Q: What is the target?

A: It is an 8-oxo-dGTP diphosphatase from Bacteroidota, and the binder is a nanobody.

Q: Here is the target sequence: MYIPILVTAAIIKKESKILIGKRAPNRHLAGYWEFPGGKMETGETPQECLKREIKEELGIIIKVNDFFMENEHQYDQKMIYLKAFECEYVSGEIVLKDHDQIEWVEVSEFVNFEFAAADIPFINALNGE

And the starting nanobody: QVQLVESGGGLVQAGGSLRLSCAASGFTLDDYIMAWFRRAPGKEREFVAAIVEGWGLTFYTDSVKGRFTISRDHAKNTVSLQMNSLRPEDTAVYYCAAVRYDKDQDEPAYYWGQGTRVTVSA

In silico complex, binder last:
């Protein structure tokens, strides 16, 4: 059965920096960095999914702007369809629930972080590739 | 009760077209991902196409891309599969499915129709 798992990702900007999070020790790909997001619940728009997941995971409010990029990625026996949106930080103090760390980084600093494989196409695109 | 009823199958010559329809009762399609699967003689059921309308997404297996189009009619609570440029290897029983993902479940829940037969002659 090859209906992909539908996942959102947020490219959250605050001034010139973008939010990235380090996956918690008890998660798949623990220790890797990612753009925050999560799985669709049926009946949600991608924007609704993203706002909900960011509030649940980080406790902050974001504004979801334009569609950025999509990617299909094979993990083991599962296909993931990842839909990324440009977002803006609006308010709230970050409370970590599913991430071990967060960082606000410039695109030039991405080389210092090891990202989950599914997020690599987004990293390349943000670098102008 | 959730019920899915397919229609529109039949016999067609290679290069021809058919339009399958799936009527849903007992639920609204808004709460589900709608899909078509098929089972060819002697083979396992395989994915054909899916539509996630709230996301603006459609998915197709590679062998049908450019030939098949999945669509939804919200007013009629139906999903359709337009099949163009049919080939003998498209011969199968076609099943409509309603698929639901919930955050707390490892696998999606599937609701199946009984199927409609499509035969494509050489």
């Amino acid at each position: 059965m090859y209906i992909p798992i539908l996942v959102t990702a947020a490219i959250i900007k605050k001034e010139s920096k973008i939010l990235i999070g380090k996956r918690a020790p008890n998660r798949h790909l623990a220790g890797y960095w990612e753009f925050p997001g999560g799985k669709m619940e049926t009946g949600e728009t991608p924007q609704e999914c993203l706002k909900r997941e960011i509030k649940e995971e980080l406790g902050i409010i974001i504004k979801v702007n334009d569609f950025f990029m999509e990617n299909e990625h094979q993990y083991d026996q599962k296909m993931i369809y990842l839909k990324a949106f440009e977002c803006e930080y609006v308010s709230g103090e970050i409370v970590l629930k599913d991430h071990d760390q967060i960082e606000w980084v410039e695109v030039s600093e991405f080389v210092n972080f090891e990202f989950a494989a599914a997020d690599i196409p987004f990293i390349n695109a943000l670098n102008g590739e | 009760q959730v019920q899915l009823v397919e229609s529109g199958g039949g016999l067609v010559q290679a290069g021809g077209s058919l339009r399958l329809s799936c009527a849903a009762s007992g639920f609204t399609l808004d709460d589900y991902i709608m899909a078509w699967f098929r089972r060819a003689p002697g083979k396992e059921r395989e994915f054909v196409a899916a539509i996630v309308e709230g996301w603006g997404l459609t998915f197709y297996t590679d062998s049908v891309k450019g030939r098949f189009t999945i669509s939804r009619d919200h007013a009629k609570n139906t999903v359709s599969l337009q099949m163009n440029s049919l080939r003998p290897e498209d011969t199968a029983v076609y099943y409509c499915a309603a698929v639901r993902y919930d955050k707390d479940q490892d696998e999606p829940a599937y609701y199946w129709g009984q199927g409609t037969r499509v035969t494509v002659s050489a």

Where do they meet?

A: The site spans the target's N-terminus, strand residues such as Leu6, Tyr81 and Lys83, the Met40 to Thr45 loop and the following helix. Both chains are numbered sequentially, without an antibody scheme. Every structure and change in binding described here comes from prediction rather than measurement.

Q: With the starting design as the baseline, what does W55Y+L57Y do?

A: It is predicted to be very damaging. In the binder's CDR2, Trp55 lies against target Leu6, Val7, Thr8, Met40, Thr45, Pro46 and Lys83 and hydrogen-bonds to the Glu44 backbone. Binder Leu57 rests on target Tyr81. The variant cannot be placed reliably, so neither mutation can be singled out.

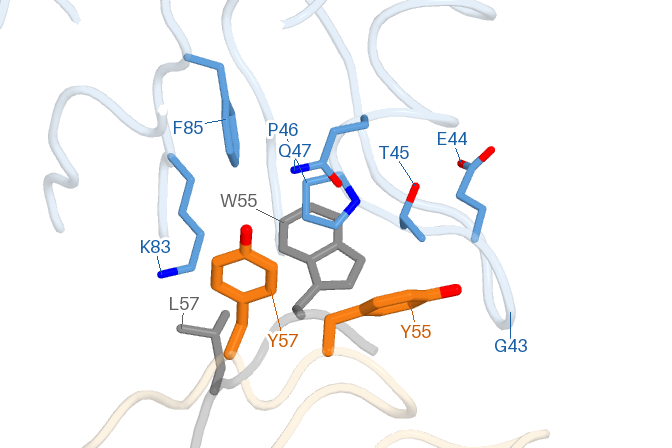
W55Y+L57Y near target Glu44, Pro46 and Lys83, with old side chains gray, new ones orange and target residues blue. In every panel, a dashed line is a polar contact in that particular model; some don't hold up in repeat predictions, and the text doesn't count them.

Q: And G54N+W55Y?

A: This is expected to be a much weaker binder, again without a dependable pose. Binder Gly54 only grazes target Thr45 and Pro46. Both rounds share W55Y, suggesting that tyrosine cannot stand in for the larger indole ring.

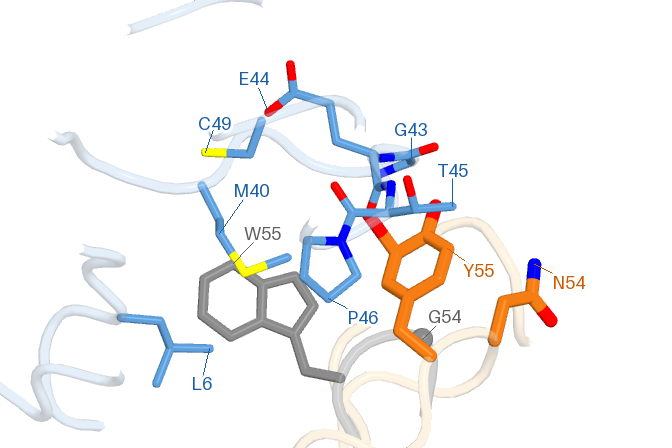
G54N+W55Y beside target Leu6, Met40, Glu44 and Pro46.

Q: What about Y101I+D102R in CDR3?

A: The pair is predicted to be highly advantageous and becomes the baseline. Binder Ile101 gives up tyrosine's hydrogen bond to the target Ile3 backbone, keeps its main-chain bonds to target Thr42 and now packs against that residue. Binder Arg102 brushes target Glu41, whereas aspartate has no lasting contact. A positive charge may suit this acidic loop, but the two effects cannot be separated.

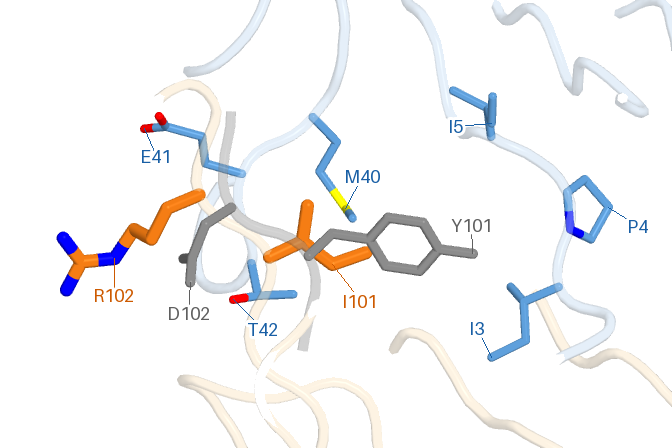
Y101I+D102R with target Ile3, Met40, Glu41 and Thr42.

Q: How does V52L+I101N fare?

A: A far weaker binder is expected, with no trustworthy placement. In the baseline, CDR2's Val52 touches target Leu6. Leucine might crowd that spot, while asparagine might sacrifice the packing against target Thr42.

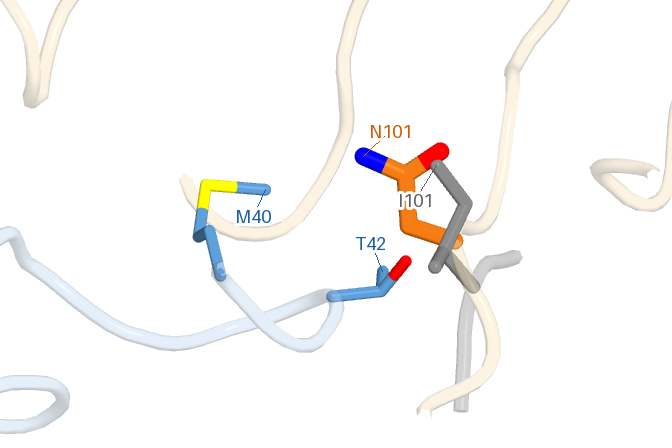
I101N beside target Met40 and Thr42.

Q: What happens with W55I+F59Y?

A: It is predicted to be severely damaging, and no clear pose emerges. Binder Phe59, in CDR2, normally covers target Ile3, Pro4, Leu6 and Tyr81. An added hydroxyl may suit that nonpolar patch poorly, and isoleucine lacks tryptophan's breadth and side-chain hydrogen-bond donor.

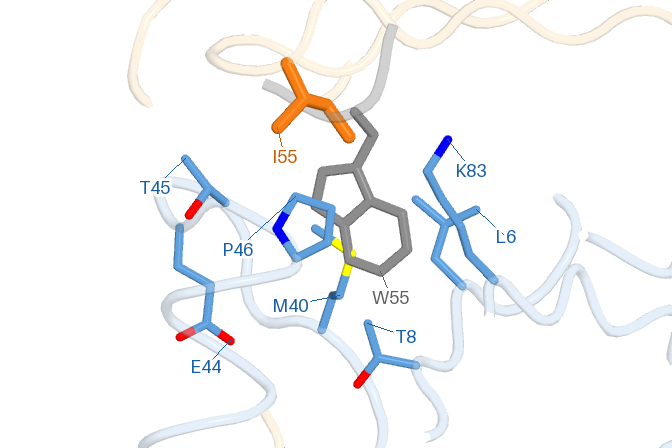
W55I among target Leu6, Thr8, Met40 and Lys83.

Q: And W55F+Y110I?

A: This too is expected to be a much weaker binder, and its pose is uncertain. CDR3's Tyr110 has no persistent target contact in the baseline, so suspicion falls on losing Trp55. An aromatic ring alone appears insufficient there.

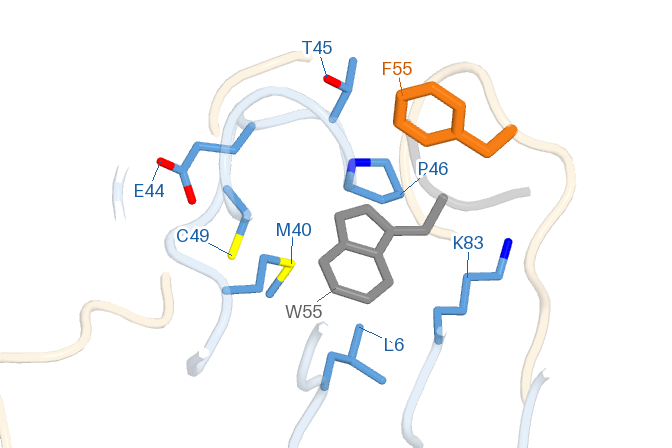
W55F, laid onto the earlier design's pose, near target Leu6, Met40, Glu44 and Lys83.

Q: What does I101N+K103R do?

A: It is predicted to be damaging. Binder Asn101 keeps the backbone bonds to target Thr42 but loses the packing. At binder position 103, arginine trades lysine's salt bridge with target Glu53 for one with Glu41, retaining Glu56. Since Asn101 permits a pose here, V52L may account for the larger setback in its earlier pairing.

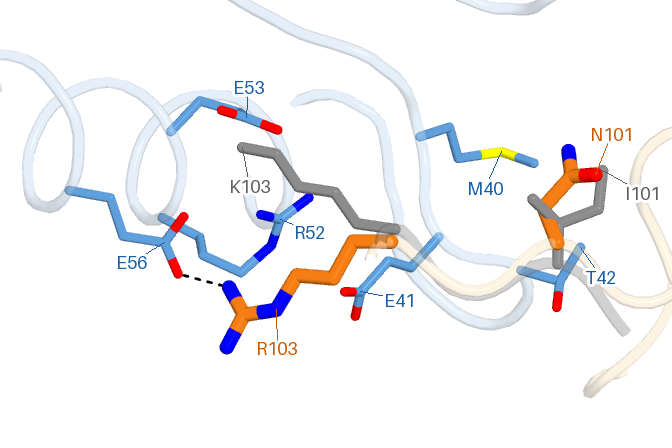
I101N+K103R with target Glu41, Thr42, Glu53 and Glu56.

Q: How about D31P+I101L?

A: The result is expected to be a weaker binder. CDR1's Pro31 gains a backbone bond to target Gly43, which aspartate only skims. Binder Leu101, however, packs against target Met40 and Glu41 instead of Thr42 and loses the backbone-to-backbone bond there. Leucine's different branching may unsettle that pairing.

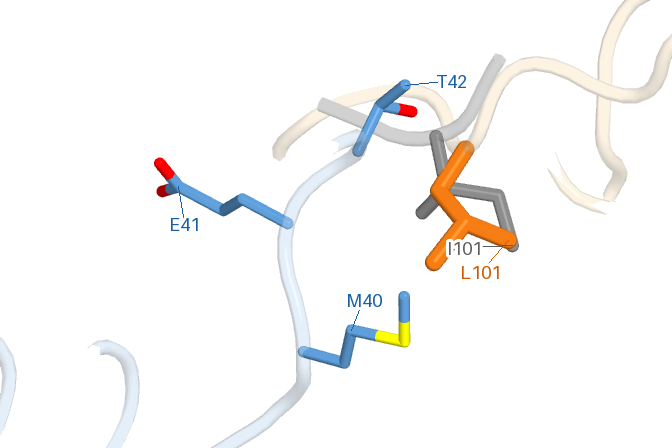
I101L next to target Met40, Glu41 and Thr42.

Q: And D30P+I101T?

A: This round is predicted to be damaging as well. Either residue at CDR1 position 30 scarcely reaches target Gly43, and binder Thr101 preserves isoleucine's contacts. Elsewhere some contacts form and others break, leaving no clear explanation.

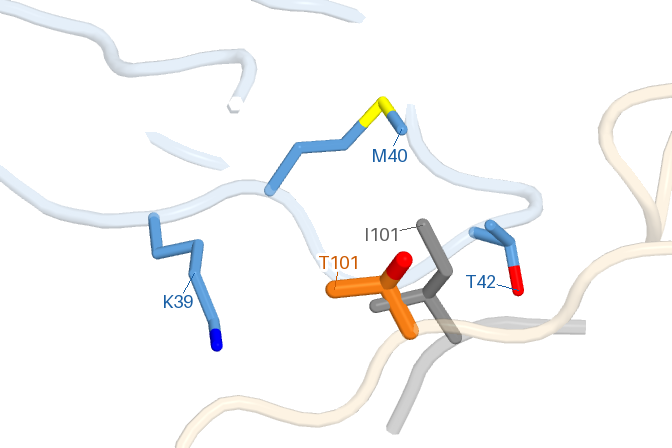
I101T alongside target Lys39, Met40 and Thr42.

Q: What comes of W55L+V99L?

A: A much weaker binder is expected, without a reliable pose. CDR3's Val99 hardly meets target Thr42, so the likelier cause is that leucine cannot fill the space binder Trp55 occupies.

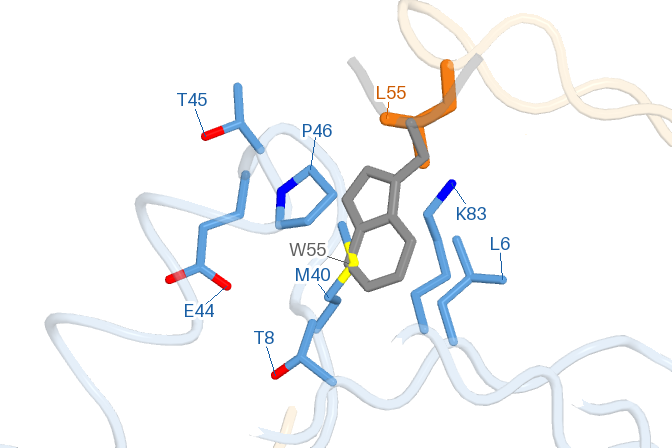
W55L among target Leu6, Met40, Pro46 and Lys83.

Q: What about K103R+D104N?

A: It is predicted to be tolerated, with little change, so the baseline stays. Binder Arg103 forms salt bridges with target Glu41 and Glu56, and binder Asn104 loses only a glancing touch on Glu41. This points to I101N as the probable liability in I101N+K103R.

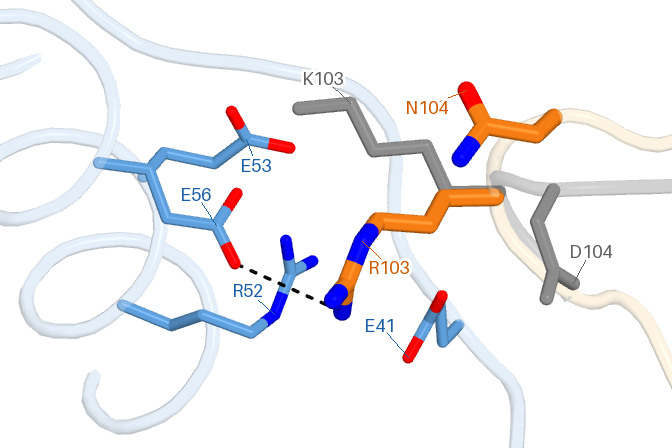
K103R+D104N facing target Glu41, Arg52, Glu53 and Glu56.

Q: How does I33M+G54S fare?

A: It is expected to be a stronger binder and becomes the baseline. Binder Ser54 adds a hydrogen bond to the target Glu44 backbone. In CDR1, Met33 keeps isoleucine's contact with target Ile3 but exchanges Met40 and Thr42 for Pro4. Framework Phe37 and Phe47 gain contacts with target Ile3 and Pro4, respectively. The new bond and the N-terminal packing could both contribute.

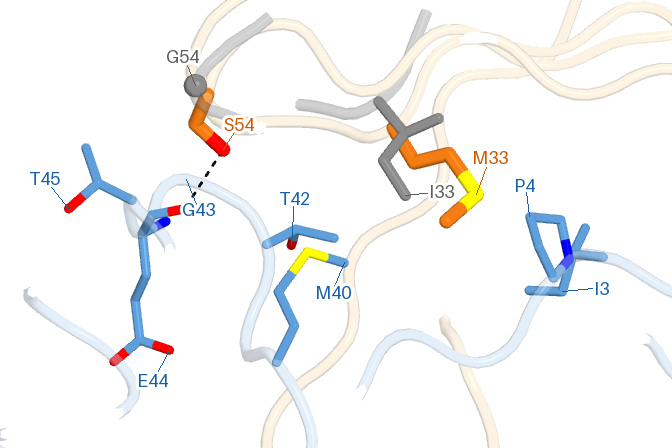
I33M+G54S with target Ile3, Pro4, Met40 and Glu44.

Q: And S54V+F59M?

A: The combination is predicted to be damaging. Binder Val54 has no hydroxyl and loses the bond to target Glu44. Binder Met59 still reaches target Pro4, Leu6 and Tyr81, but not Met79, which phenylalanine touches in this baseline. Either loss may matter.

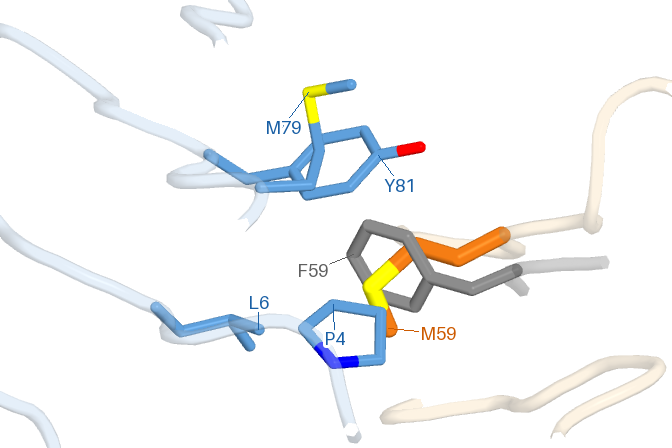
F59M against target Pro4, Leu6, Met79 and Tyr81.

Q: What does S54R+L57V do?

A: It is predicted to be advantageous, and both mutations carry forward. Binder Arg54 hydrogen-bonds to the backbone of target Gly43 instead of Glu44 and lies along Gly43, Glu44 and Thr45. The smaller binder Val57 still meets target Tyr81, while binder Trp55 gains target Cys49 and Tyr81. Broader loop coverage and a better-seated tryptophan are plausible reasons.

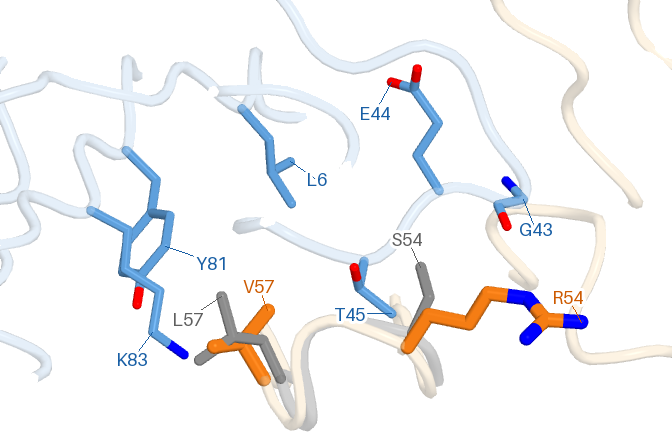
S54R+L57V near target Gly43, Glu44, Thr45 and Tyr81.

Q: What about R54Y+Y110F?

A: This variant is expected to be a weaker binder. Its Tyr54 retains the bond to target Gly43 and adds Met40 and Thr42 while leaving Thr45. Its Phe110 adds target Met1 to an existing Ile3 contact. The contacts do not readily explain the decline, though losing a positive charge beside the acidic loop might.

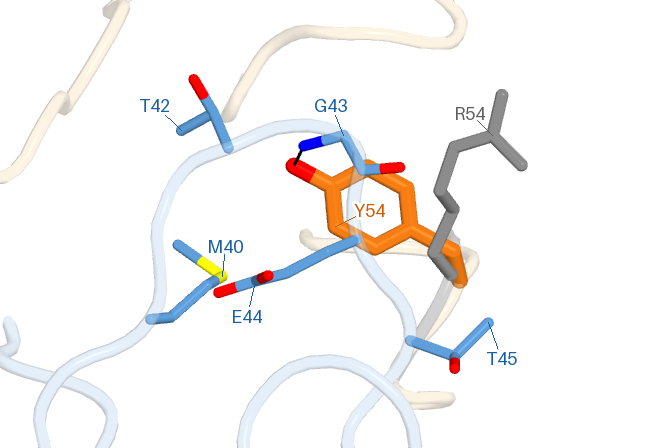
R54Y along target Met40, Thr42, Gly43, Glu44 and Thr45.

Q: And D31N+K103E?

A: The pair is predicted to be tolerated but brings no gain, so the baseline stands. Binder Asn31 remains peripheral. Binder Glu103 now faces like charges at target Glu41, Glu53 and Glu56 but forms a salt bridge with target Arg52, which may compensate.

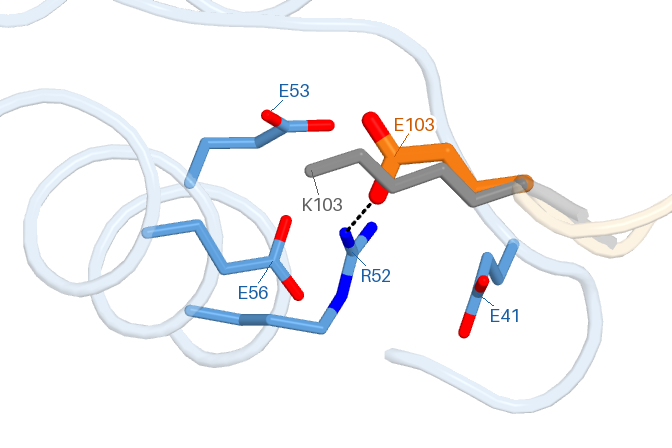
K103E amid target Glu41, Arg52, Glu53 and Glu56.

Q: Which design is best overall?

A: The one carrying I33M+G54R+L57V+Y101I+D102R, which has a confidently modelled interface and is expected to be a far stronger binder than the start.

Its sequence is: QVQLVESGGGLVQAGGSLRLSCAASGFTLDDYMMAWFRRAPGKEREFVAAIVERWGVTFYTDSVKGRFTISRDHAKNTVSLQMNSLRPEDTAVYYCAAVRIRKDQDEPAYYWGQGTRVTVSA

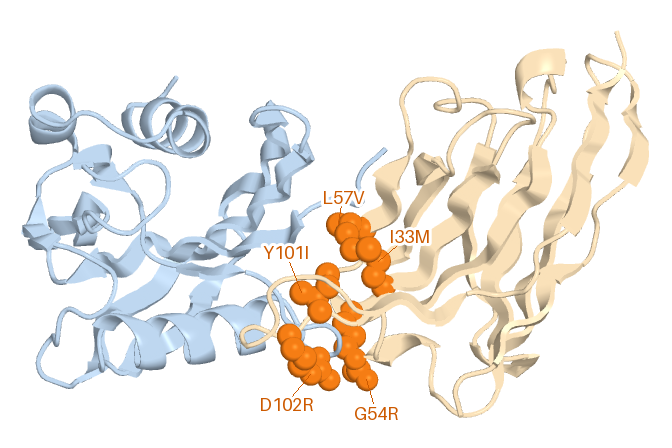
The whole complex, with the target pale blue, the binder pale orange and side chains that differ from the start as orange spheres.

Q: What does this target want from a binder?

A: The predictions favor keeping binder Trp55 between the target's strands and loop. Every variant replacing it fares far worse, although each carries another mutation too. Nearby, they favor nonpolar binder residues: Val52, Val57 and Phe59 over target Leu6 and Tyr81, and Met33, Phe37 and Phe47 around the target's N-terminus.

Along the target loop, the favored binder has Arg54, long and able to donate hydrogen bonds, with the branched, nonpolar Ile101 against target Thr42 and binder Arg102 hydrogen-bonding to the same residue. Binder position 103 faces mixed charges and appears to accept either sign.

Judging from paired mutations, the predictions discourage leucine at binder position 52, valine or tyrosine at 54, replacing Phe59, and exchanging Ile101 for asparagine, leucine or threonine. Above all, they argue against a smaller side chain at 55.